User: The target is the MPN domain-containing protein from Ligilactobacillus salivarius.

Target sequence: MTQEEQTEYRVNHKEDIRVTEIVRLKQIKIARPDWQIYSSTQLGNKIIEEIGENSQETLLLLGLDTKNNVTVLSNLFVGGLSSATIEPRAIFQILILNNCARFIIAHNHPSGDTTPSKNDIAISNRLKKLGELMEIQLIDHIIVSDTLYTSLAEEKYLI

Starting minibinder: DKFFTRKDAKKLLIAYIFNDEEQLENLLKDLFEEAEKNGIDAREIRRQMKSIFSEFDDDDDDDFYNFLTNMLFRILRDRRR

Predicted complex (target, then binder):
């Protein structure tokens, strides 16, 4: 995660200062994986390939355009996940700066059990409510192992 | 109809997300100027703000609301001078 896409901005000095501060906060845009999302099964399999074998819990943000192309794929966190490690502020900064229409979050359970925890459900529903206010909706939360995925939307955990 | 709307809440949250304290302060000033024109008490606006932001039941929500409340007190104190 060493390369960052350069941000285009105007010559206005005052606006340039503000843009620079936003860019320094975290503009993470990684090579597009040529993904267009058309089903939970297709998405789940791709997420398994990305992080399913990770020995540590890894949280991914997938930012989508209006056609459900993945325009942002960002590794938000590596290590033990708790409600304290997921920052909605950082998520929405990335989504807004990249003009995302919708988003998906995903993480792995190294244990192999893709059953969502109470915290997984709680943060997902908090992000859903924030997304409704921000008009950048959370579509799904995908939990993966090395072979399995669970979609919180399919399993009706997203209220 | 509520005076403080979800659209107002979105604007405040965006300014907060990007650490834009100047914009946050300006949005609050504009909100309270309109409230004064309509005879709406500052305490009622604070209550409406808490009503919307409490939907995000989390310690971070309380921190944001407390941050806004402190900024409001500064704005109202400075306007009386």
């Amino acid at each position: 995660m060493t390369q960052e896409e350069q941000t285009e901005y105007r010559v206005n000095h005052k606006e340039d200062i503000r843009v620079t501060e936003i860019v320094r906060l975290k503009q993470i845009k990684i090579a597009r994986p040529d993904w267009q999302i058309y089903s939970s099964t297709q998405l789940g399999n791709k997420i398994i390939e990305e992080i399913g074998e990770n020995s540590q819990e890894t949280l991914l943000l997938l930012g989508l355009d209006t056609k459900n192309n993945v325009t942002v794929l960002s590794n938000l966190f590596v290590g033990g996940l708790s409600s304290a490690t997921i920052e909605p502020r950082a998520i929405f900064q990335i989504l807004i700066l990249n003009n995302c229409a919708r988003f998906i979050i995903a993480h792995n359970h190294p244990s192999g059990d893709t059953t969502p925890s109470k915290n997984d459900i709680a943060i997902s529903n908090r992000l859903k409510k924030l997304g409704e206010l921000m008009e950048i909706q959370l579509i799904d939360h995908i939990i993966v192992s090395d072979t399995l995925y669970t979609s919180l939307a399919e399993e009706k955990y997203l209220i | 109809d509520k005076f403080f709307t979800r659209k107002d809440a979105k604007k405040l949250l965006i300014a907060y997300i990007f650490n834009d304290e100047e914009q946050l302060e300006n949005l609050l000033k504009d909100l309270f100027e309109e409230a004064e024109k309509n005879g709406i008490d500052a305490r009622e606006i604070r209550r409406q703000m808490k009503s919307i932001f409490s939907e995000f039941d989390d310690d971070d929500d309380d921190d944001f609301y407390n941050f806004l409340t402190n900024m409001l007190f500064r704005i109202l104190r400075d306007r009386r001078r």

All structures and binding effects here are computed predictions rather than laboratory measurements.

Give me a call on binder substitutions R6K and F18R: keep, cut, or indifferent?

Model: Cut; predicted binding worsens. In the binder's first helix, R6 grazes target L133, while F18 rests against target Q93, I96 and L97. Arginine probably suits that largely hydrophobic patch poorly, but the variant has no reliable placement to check.

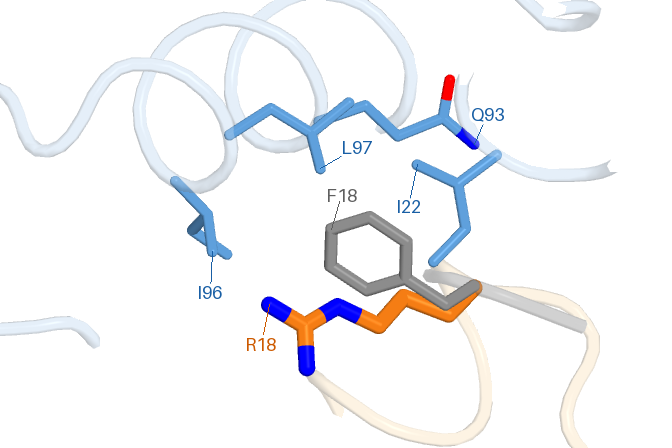
F18R overlaid on the parent pose near target I22, Q93, I96 and L97, with the old side chain gray, the new orange and target residues blue. Throughout, dashed lines are the polar contacts of just the one model drawn; the discussion ignores those that don't recur across predictions.

User: Do L13M and F56Y disrupt association with the target?

Model: No, predicted association is promoted, and this becomes the parent sequence. In helix 1, M13 keeps leucine's contacts with target L133 and M134 and adds L130, perhaps through its longer, flexible chain. In helix 3, Y56 stays against target K129 and L133 but leaves L130. Either substitution could supply the gain.

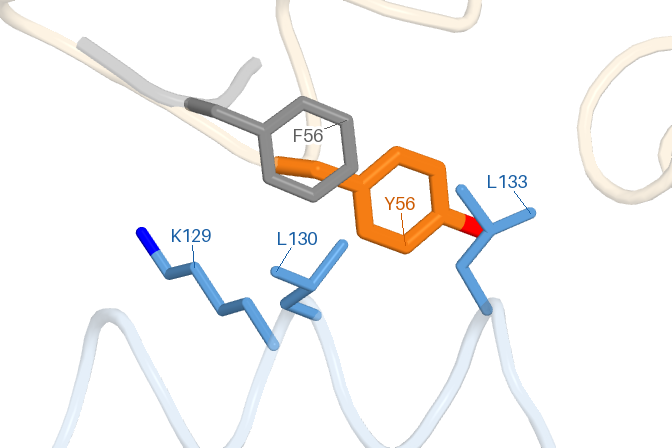
F56Y beside target K129, L130 and L133.

User: Are R6Y and Y56S likely to make the binder stickier?

Model: No, it is predicted to be less sticky. Position 6 still only brushes target L133, while S56 gives up tyrosine's packing against target K129 and L133. Serine is probably too short to reach them.

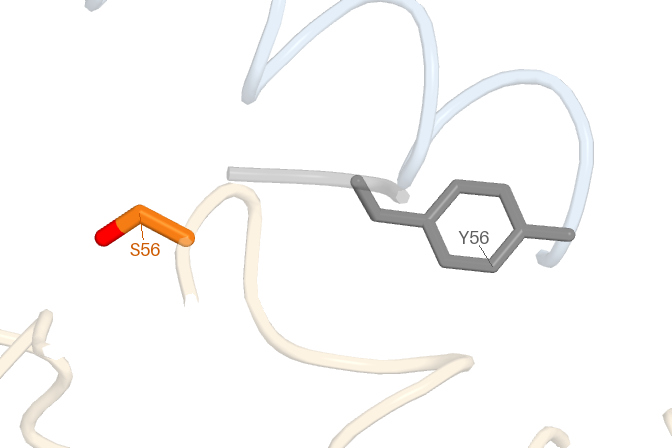
Y56S, with the parent overlaid on the new pose and no target residue close enough to draw.

User: Up, down, or flat: binding after A9P and F18H?

Model: Sharply down, by prediction. The parent's A9 skims target L133 and its F18 covers target Q93, I96 and L97; the variant cannot be placed with confidence. Proline may distort helix 1, and histidine offers a smaller, more polar ring to a greasy surface.

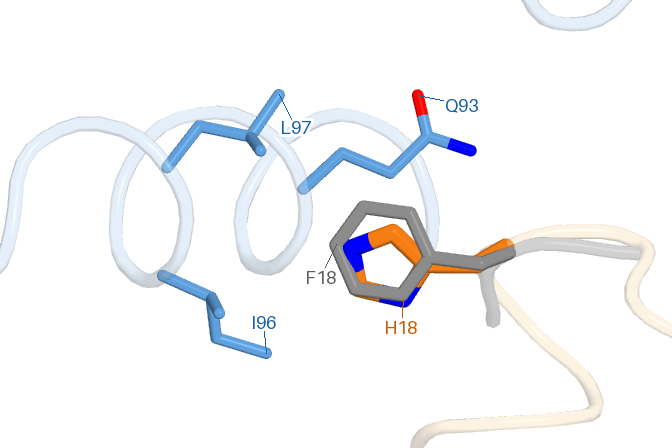
F18H overlaid on the parent pose near target Q93, I96 and L97.

User: Would the Y16D, I17V variant be expected to bind less well than the parent sequence?

Model: Yes, much weaker binding is predicted. Y16 lies against target R89, while I17 touches target R89, F92, Q93 and M134 and hydrogen-bonds to Q93 through its backbone. No dependable pose emerges for the variant, but shortening both side chains plausibly strips packing from the end of helix 1.

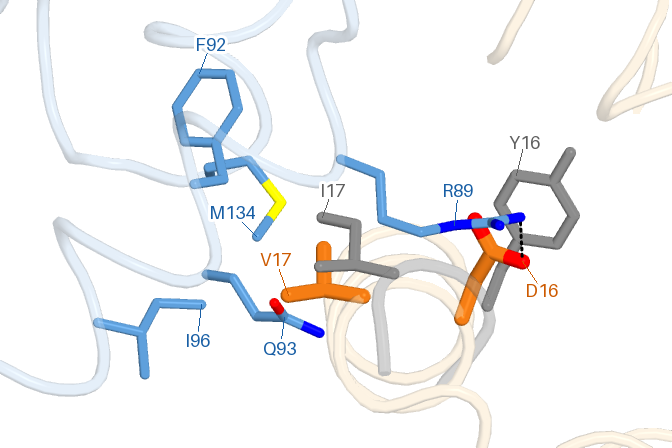
I17V and Y16D with target R89, F92, Q93, I96 and M134.

User: Do K10V and M13Y make this a weaker binder?

Model: Yes, weaker in the prediction. V10 touches target L133 but forfeits lysine's salt bridge to target E135 and packing against M134. Y13 retains only M134 of methionine's target partners, and binder I17 loses that residue. Binder R6 picks up target E135 and the L133 backbone, apparently without making up the difference.

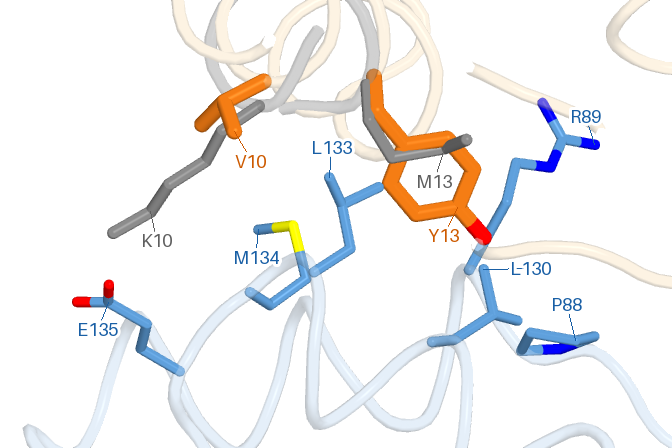
M13Y and K10V with target P88, R89, L130, L133, M134 and E135.

User: Your call on R6K with E55K: keep, cut, or indifferent?

Model: Keep; predicted binding improves, so both enter the parent sequence. Where arginine only grazes target L133, K6 packs against it and hydrogen-bonds to the target E132 backbone. Position 55, in helix 3, skims target K129 either way. The contacts point to K6, though this round does not isolate it, and they cast suspicion on F18R in the first round.

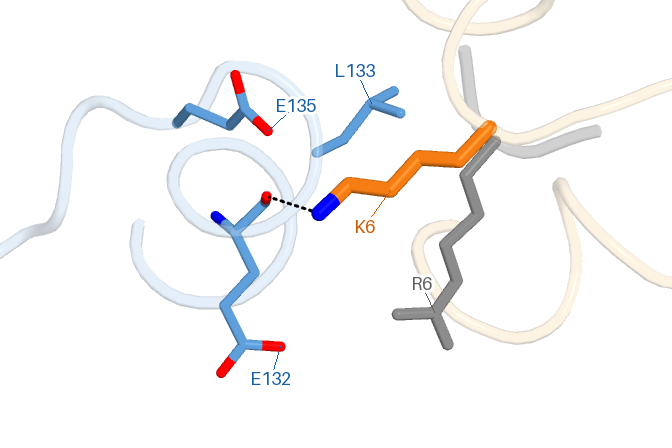
R6K beside target E132, L133 and E135.

User: Do K10N and D20Q disrupt association?

Model: Yes, modelled association is disrupted. N10 hydrogen-bonds to the target L133 backbone but loses lysine's contacts with target M134 and E135. A short, neutral amide seems a poor exchange for a long chain that both packs and pairs charges. Loop position 20 has no lasting target contact in either form.

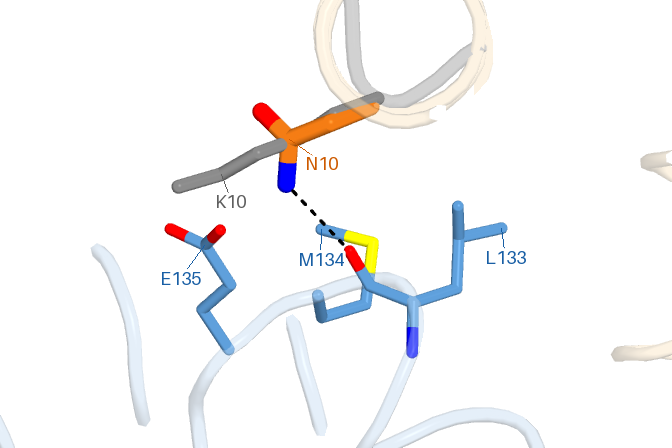
K10N beside target L133, M134 and E135.

User: Are I17L and N19V likely to make the binder stickier?

Model: No, it is expected to be far less sticky. L17 keeps target R89, M134 and the hydrogen bond to Q93, but stops packing against F92 and Q93, suggesting that isoleucine's branching fits better. Loop position 19 only brushes target R89 before and after.

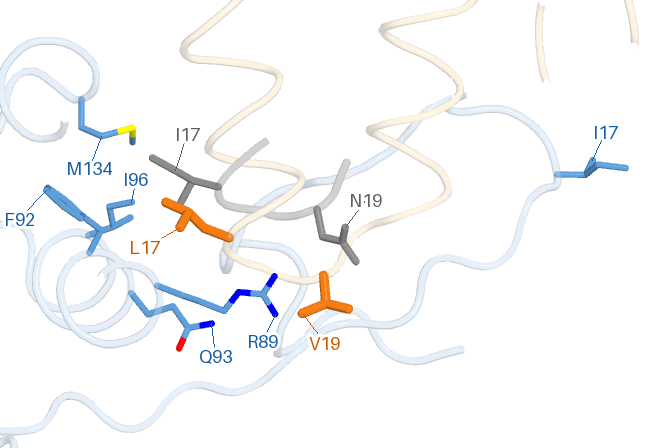
Binder I17L and N19V with the target's own I17, R89, F92, Q93, I96 and M134.

User: Up, down, or flat after Y16L and Y56L?

Model: Predicted binding is far down. L16 trades packing against target R89 for a backbone hydrogen bond to it. L56 meets target K129 and L130 instead of E132 and L133, tyrosine's partners in the current parent. Binder K6 and I17 also lose their hydrogen bonds to the target. Leucine may lack the broad face these aromatic positions provide.

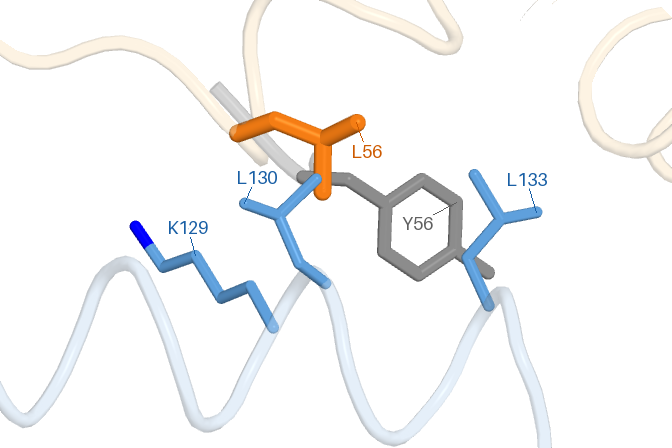
Y56L near target K129, L130 and L133, with the parent overlaid on the new pose.

User: Would weaker binding be expected from M13W with Y56Q?

Model: Yes, much weaker binding is expected. W13 adds target P88, R89, F92 and L130 to methionine's L133 and M134, but the pose shifts and Q56 disengages. Binder K6, K10 and I17 lose their links to target E132, E135 and M134, respectively. Tryptophan's bulk may win local contacts at its neighbors' expense, although losing Y56 could also be responsible.

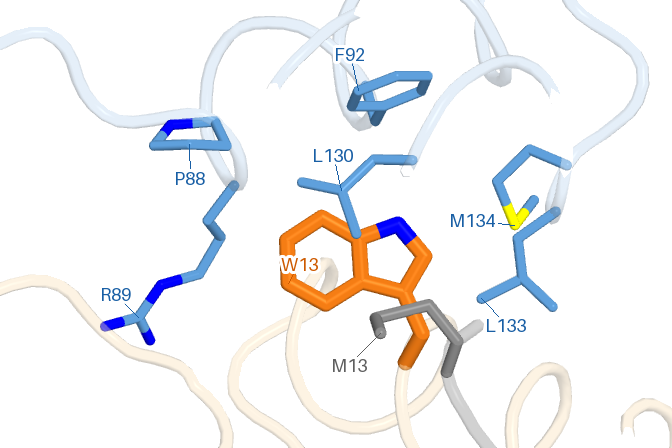
M13W among target P88, R89, F92, L130, L133 and M134.

User: Do N26K and N70R make this a weaker binder?

Model: No, computed binding is about unchanged, and the parent sequence stays. These positions, in helices 2 and 4, hold no stable target contact before or after, so the new charges presumably find no partner.

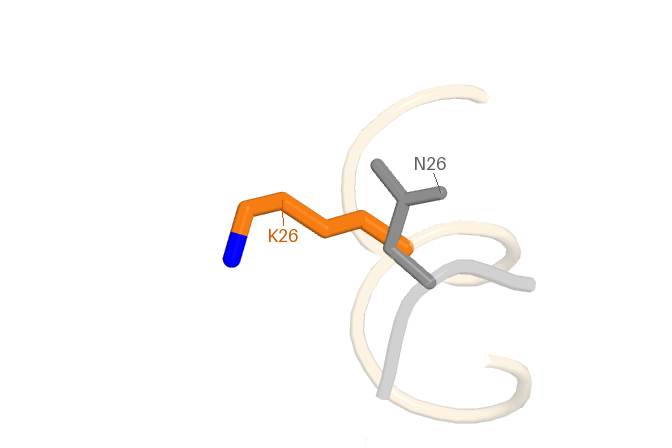
N26K, with no target residue close enough to draw.

User: Keep, cut, or indifferent on I17L with N19Q?

Model: Cut; predicted binding worsens. L17 again loses packing against target F92 and Q93, despite adding a backbone hydrogen bond to R89. Binder Y16 comes off target R89, which Q19, like asparagine, only grazes. A second loss with I17L strengthens the case for isoleucine, though position 19 changes both times.

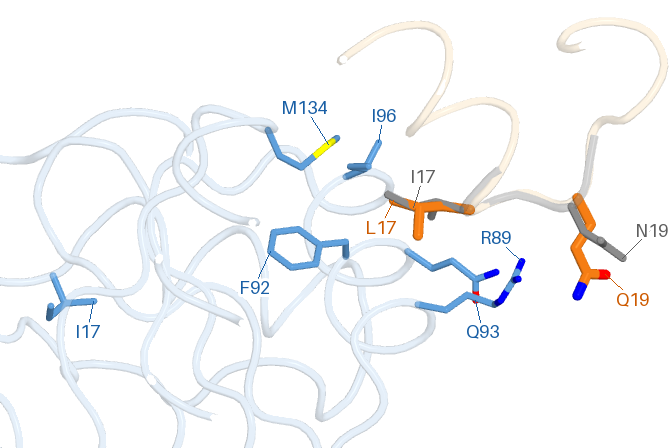
Binder I17L and N19Q with the target's own I17, R89, F92, Q93, I96 and M134.

User: Do D20I and F53W disrupt association?

Model: Yes, association is predicted to suffer. In helix 3, W53 presses against target L133, which phenylalanine merely skims, while binder M13 loses that contact, so the larger ring may compete for the same surface. Binder D59 gains packing and a salt bridge with target R126, and position 20 remains unengaged.

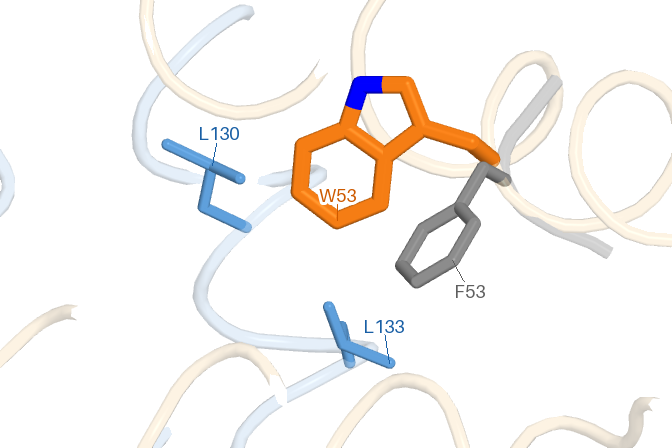
F53W beside target L130 and L133.

User: Are D20V and Y56F likely to make it stickier?

Model: No, far less sticky, by prediction. F56 packs against target E132 and L133 just as tyrosine does, and position 20 still has no firm partner. The contacts do not explain the drop; the lost hydroxyl or the lost loop aspartate could matter.

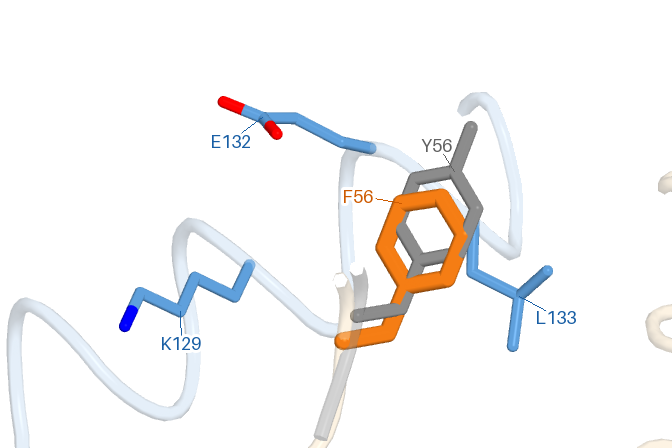
Y56F beside target K129, E132 and L133.

User: Up, down, or flat: binding after K10H and D62E?

Model: Down, as computed. H10 keeps target M134 but loses the salt bridge to E135, consistent with histidine being shorter and mostly neutral. In helix 4, E62 loses aspartate's bridge to target R126 despite carrying the same charge. Either loss could contribute.

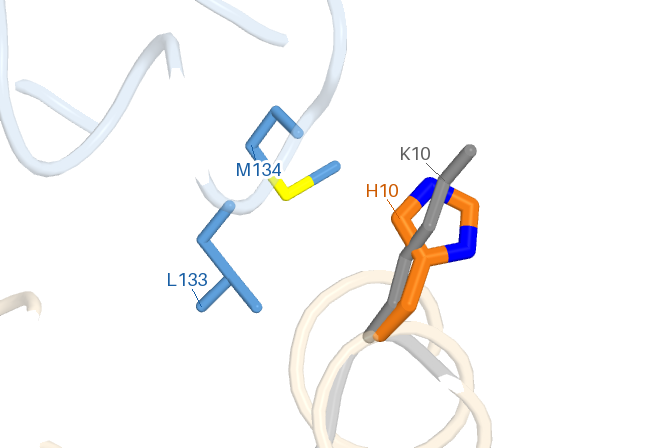
K10H near target L133 and M134, with the parent overlaid on the new pose.

User: Would the A9G, M13A variant be expected to bind less well?

Model: Yes, weaker binding is predicted. A13 hardly reaches target L133 and M134, probably leaving them poorly covered, although binder Y56 gains target K129. G9 skims target L133 as alanine does, but glycine may loosen helix 1.

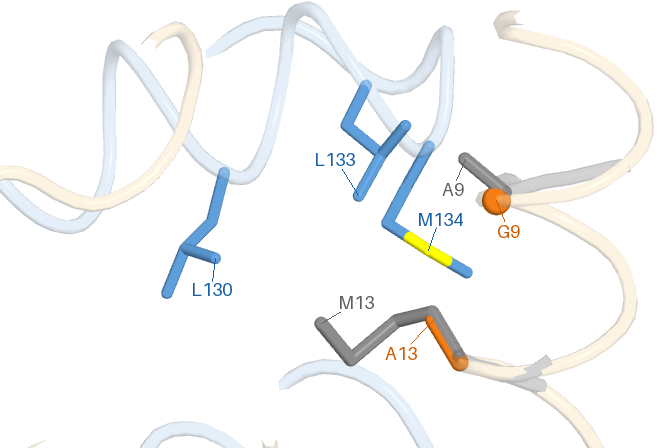
M13A and A9G with target L130, L133 and M134.

User: Do Y16W and I45L make this a weaker binder?

Model: No, a stronger one is predicted, and both join the parent sequence. W16 keeps the packing against target R89 and adds a backbone hydrogen bond to it, while binder Y56 gains target K129. A broad indole plausibly suits arginine's flat, charged end. Position 45, in helix 3, stays out of the interface but could act through the fold.

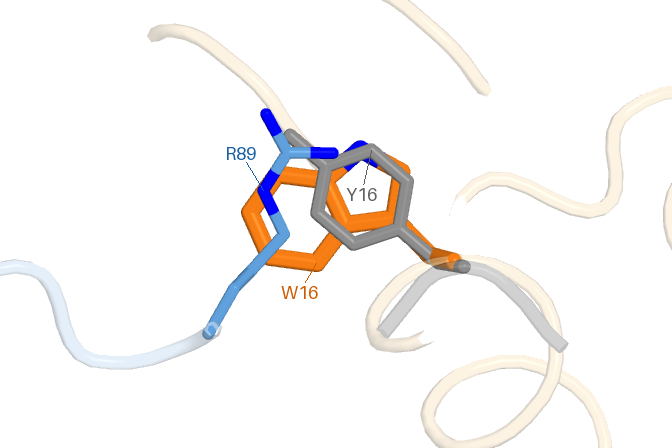
Y16W beside target R89.

User: Give me a call on D60Y and D61F: keep, cut, or indifferent?

Model: Keep both; predicted binding improves. Neither aspartate in helix 4 engages the target steadily, whereas Y60 hydrogen-bonds to target E87 and packs against P88, R126 and L130, and F61 lies against target K129 and L130. Binder M13 regains target L130, and the backbones of binder Y56 and D57 bond to target K129. The added coverage seems to outweigh binder Y56 leaving target E132 and binder D58 losing its salt bridge to target K129.

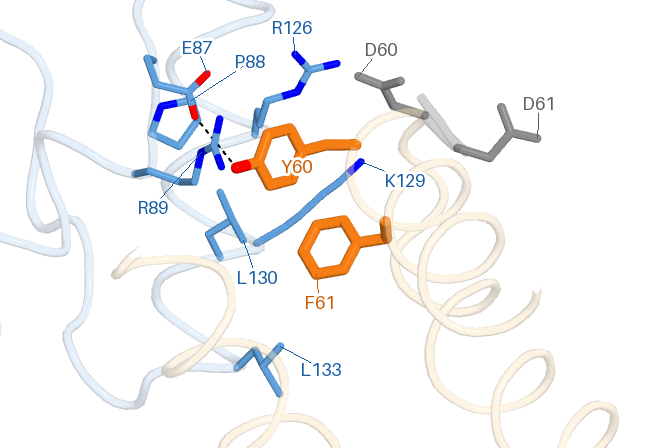
D60Y and D61F with target E87, P88, R89, R126, K129, L130 and L133.

User: Which design comes out best, and what does this target want?

Model: The best carries R6K, L13M, Y16W, I45L, E55K, F56Y, D60Y and D61F. It is predicted to bind far better than the start, with a confidently modelled interface.

Its sequence: DKFFTKKDAKKLMIAWIFNDEEQLENLLKDLFEEAEKNGIDARELRRQMKSIFSKYDDDYFDDFYNFLTNMLFRILRDRRR

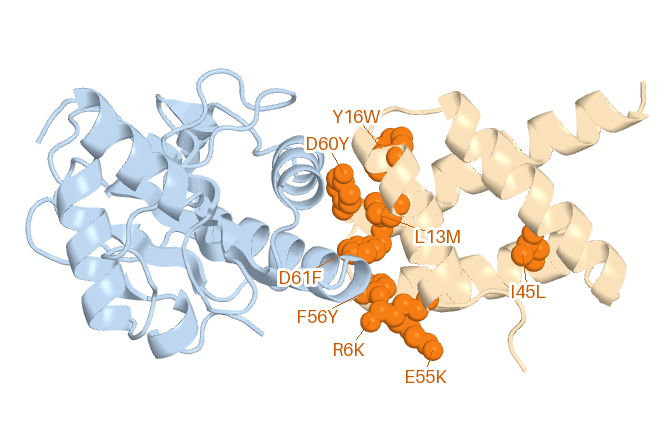
The final complex, with the target pale blue, the binder pale orange and side chains that differ from the start as orange spheres.

The predictions favor hydrophobic coverage of two helical target patches, edged with polar contacts. For target L130, L133 and M134, they favor flexible M13 alongside I14, with aromatic Y56, Y60 and F61 extending the cover toward target K129, R126 and P88. For target R89, F92, Q93, I96 and L97, they favor broad W16, beta-branched I17 and nonpolar F18. Around the edge, binder K6 bonds to the target E132 backbone, K10 pairs with target E135, N19 bonds to target R89, D58 pairs with target R126, and Y60 bonds to target E87.

Because the substitutions come in pairs, individual preferences remain inferences. The predictions argue against removing the positive charge at binder position 10, placing alanine or bulky rings at 13, reshaping I17, making 18 polar, or giving up the aromatic ring at 16 or the tyrosine at 56. They also favor leaving the binder's D20 in place and keeping proline and glycine away from position 9.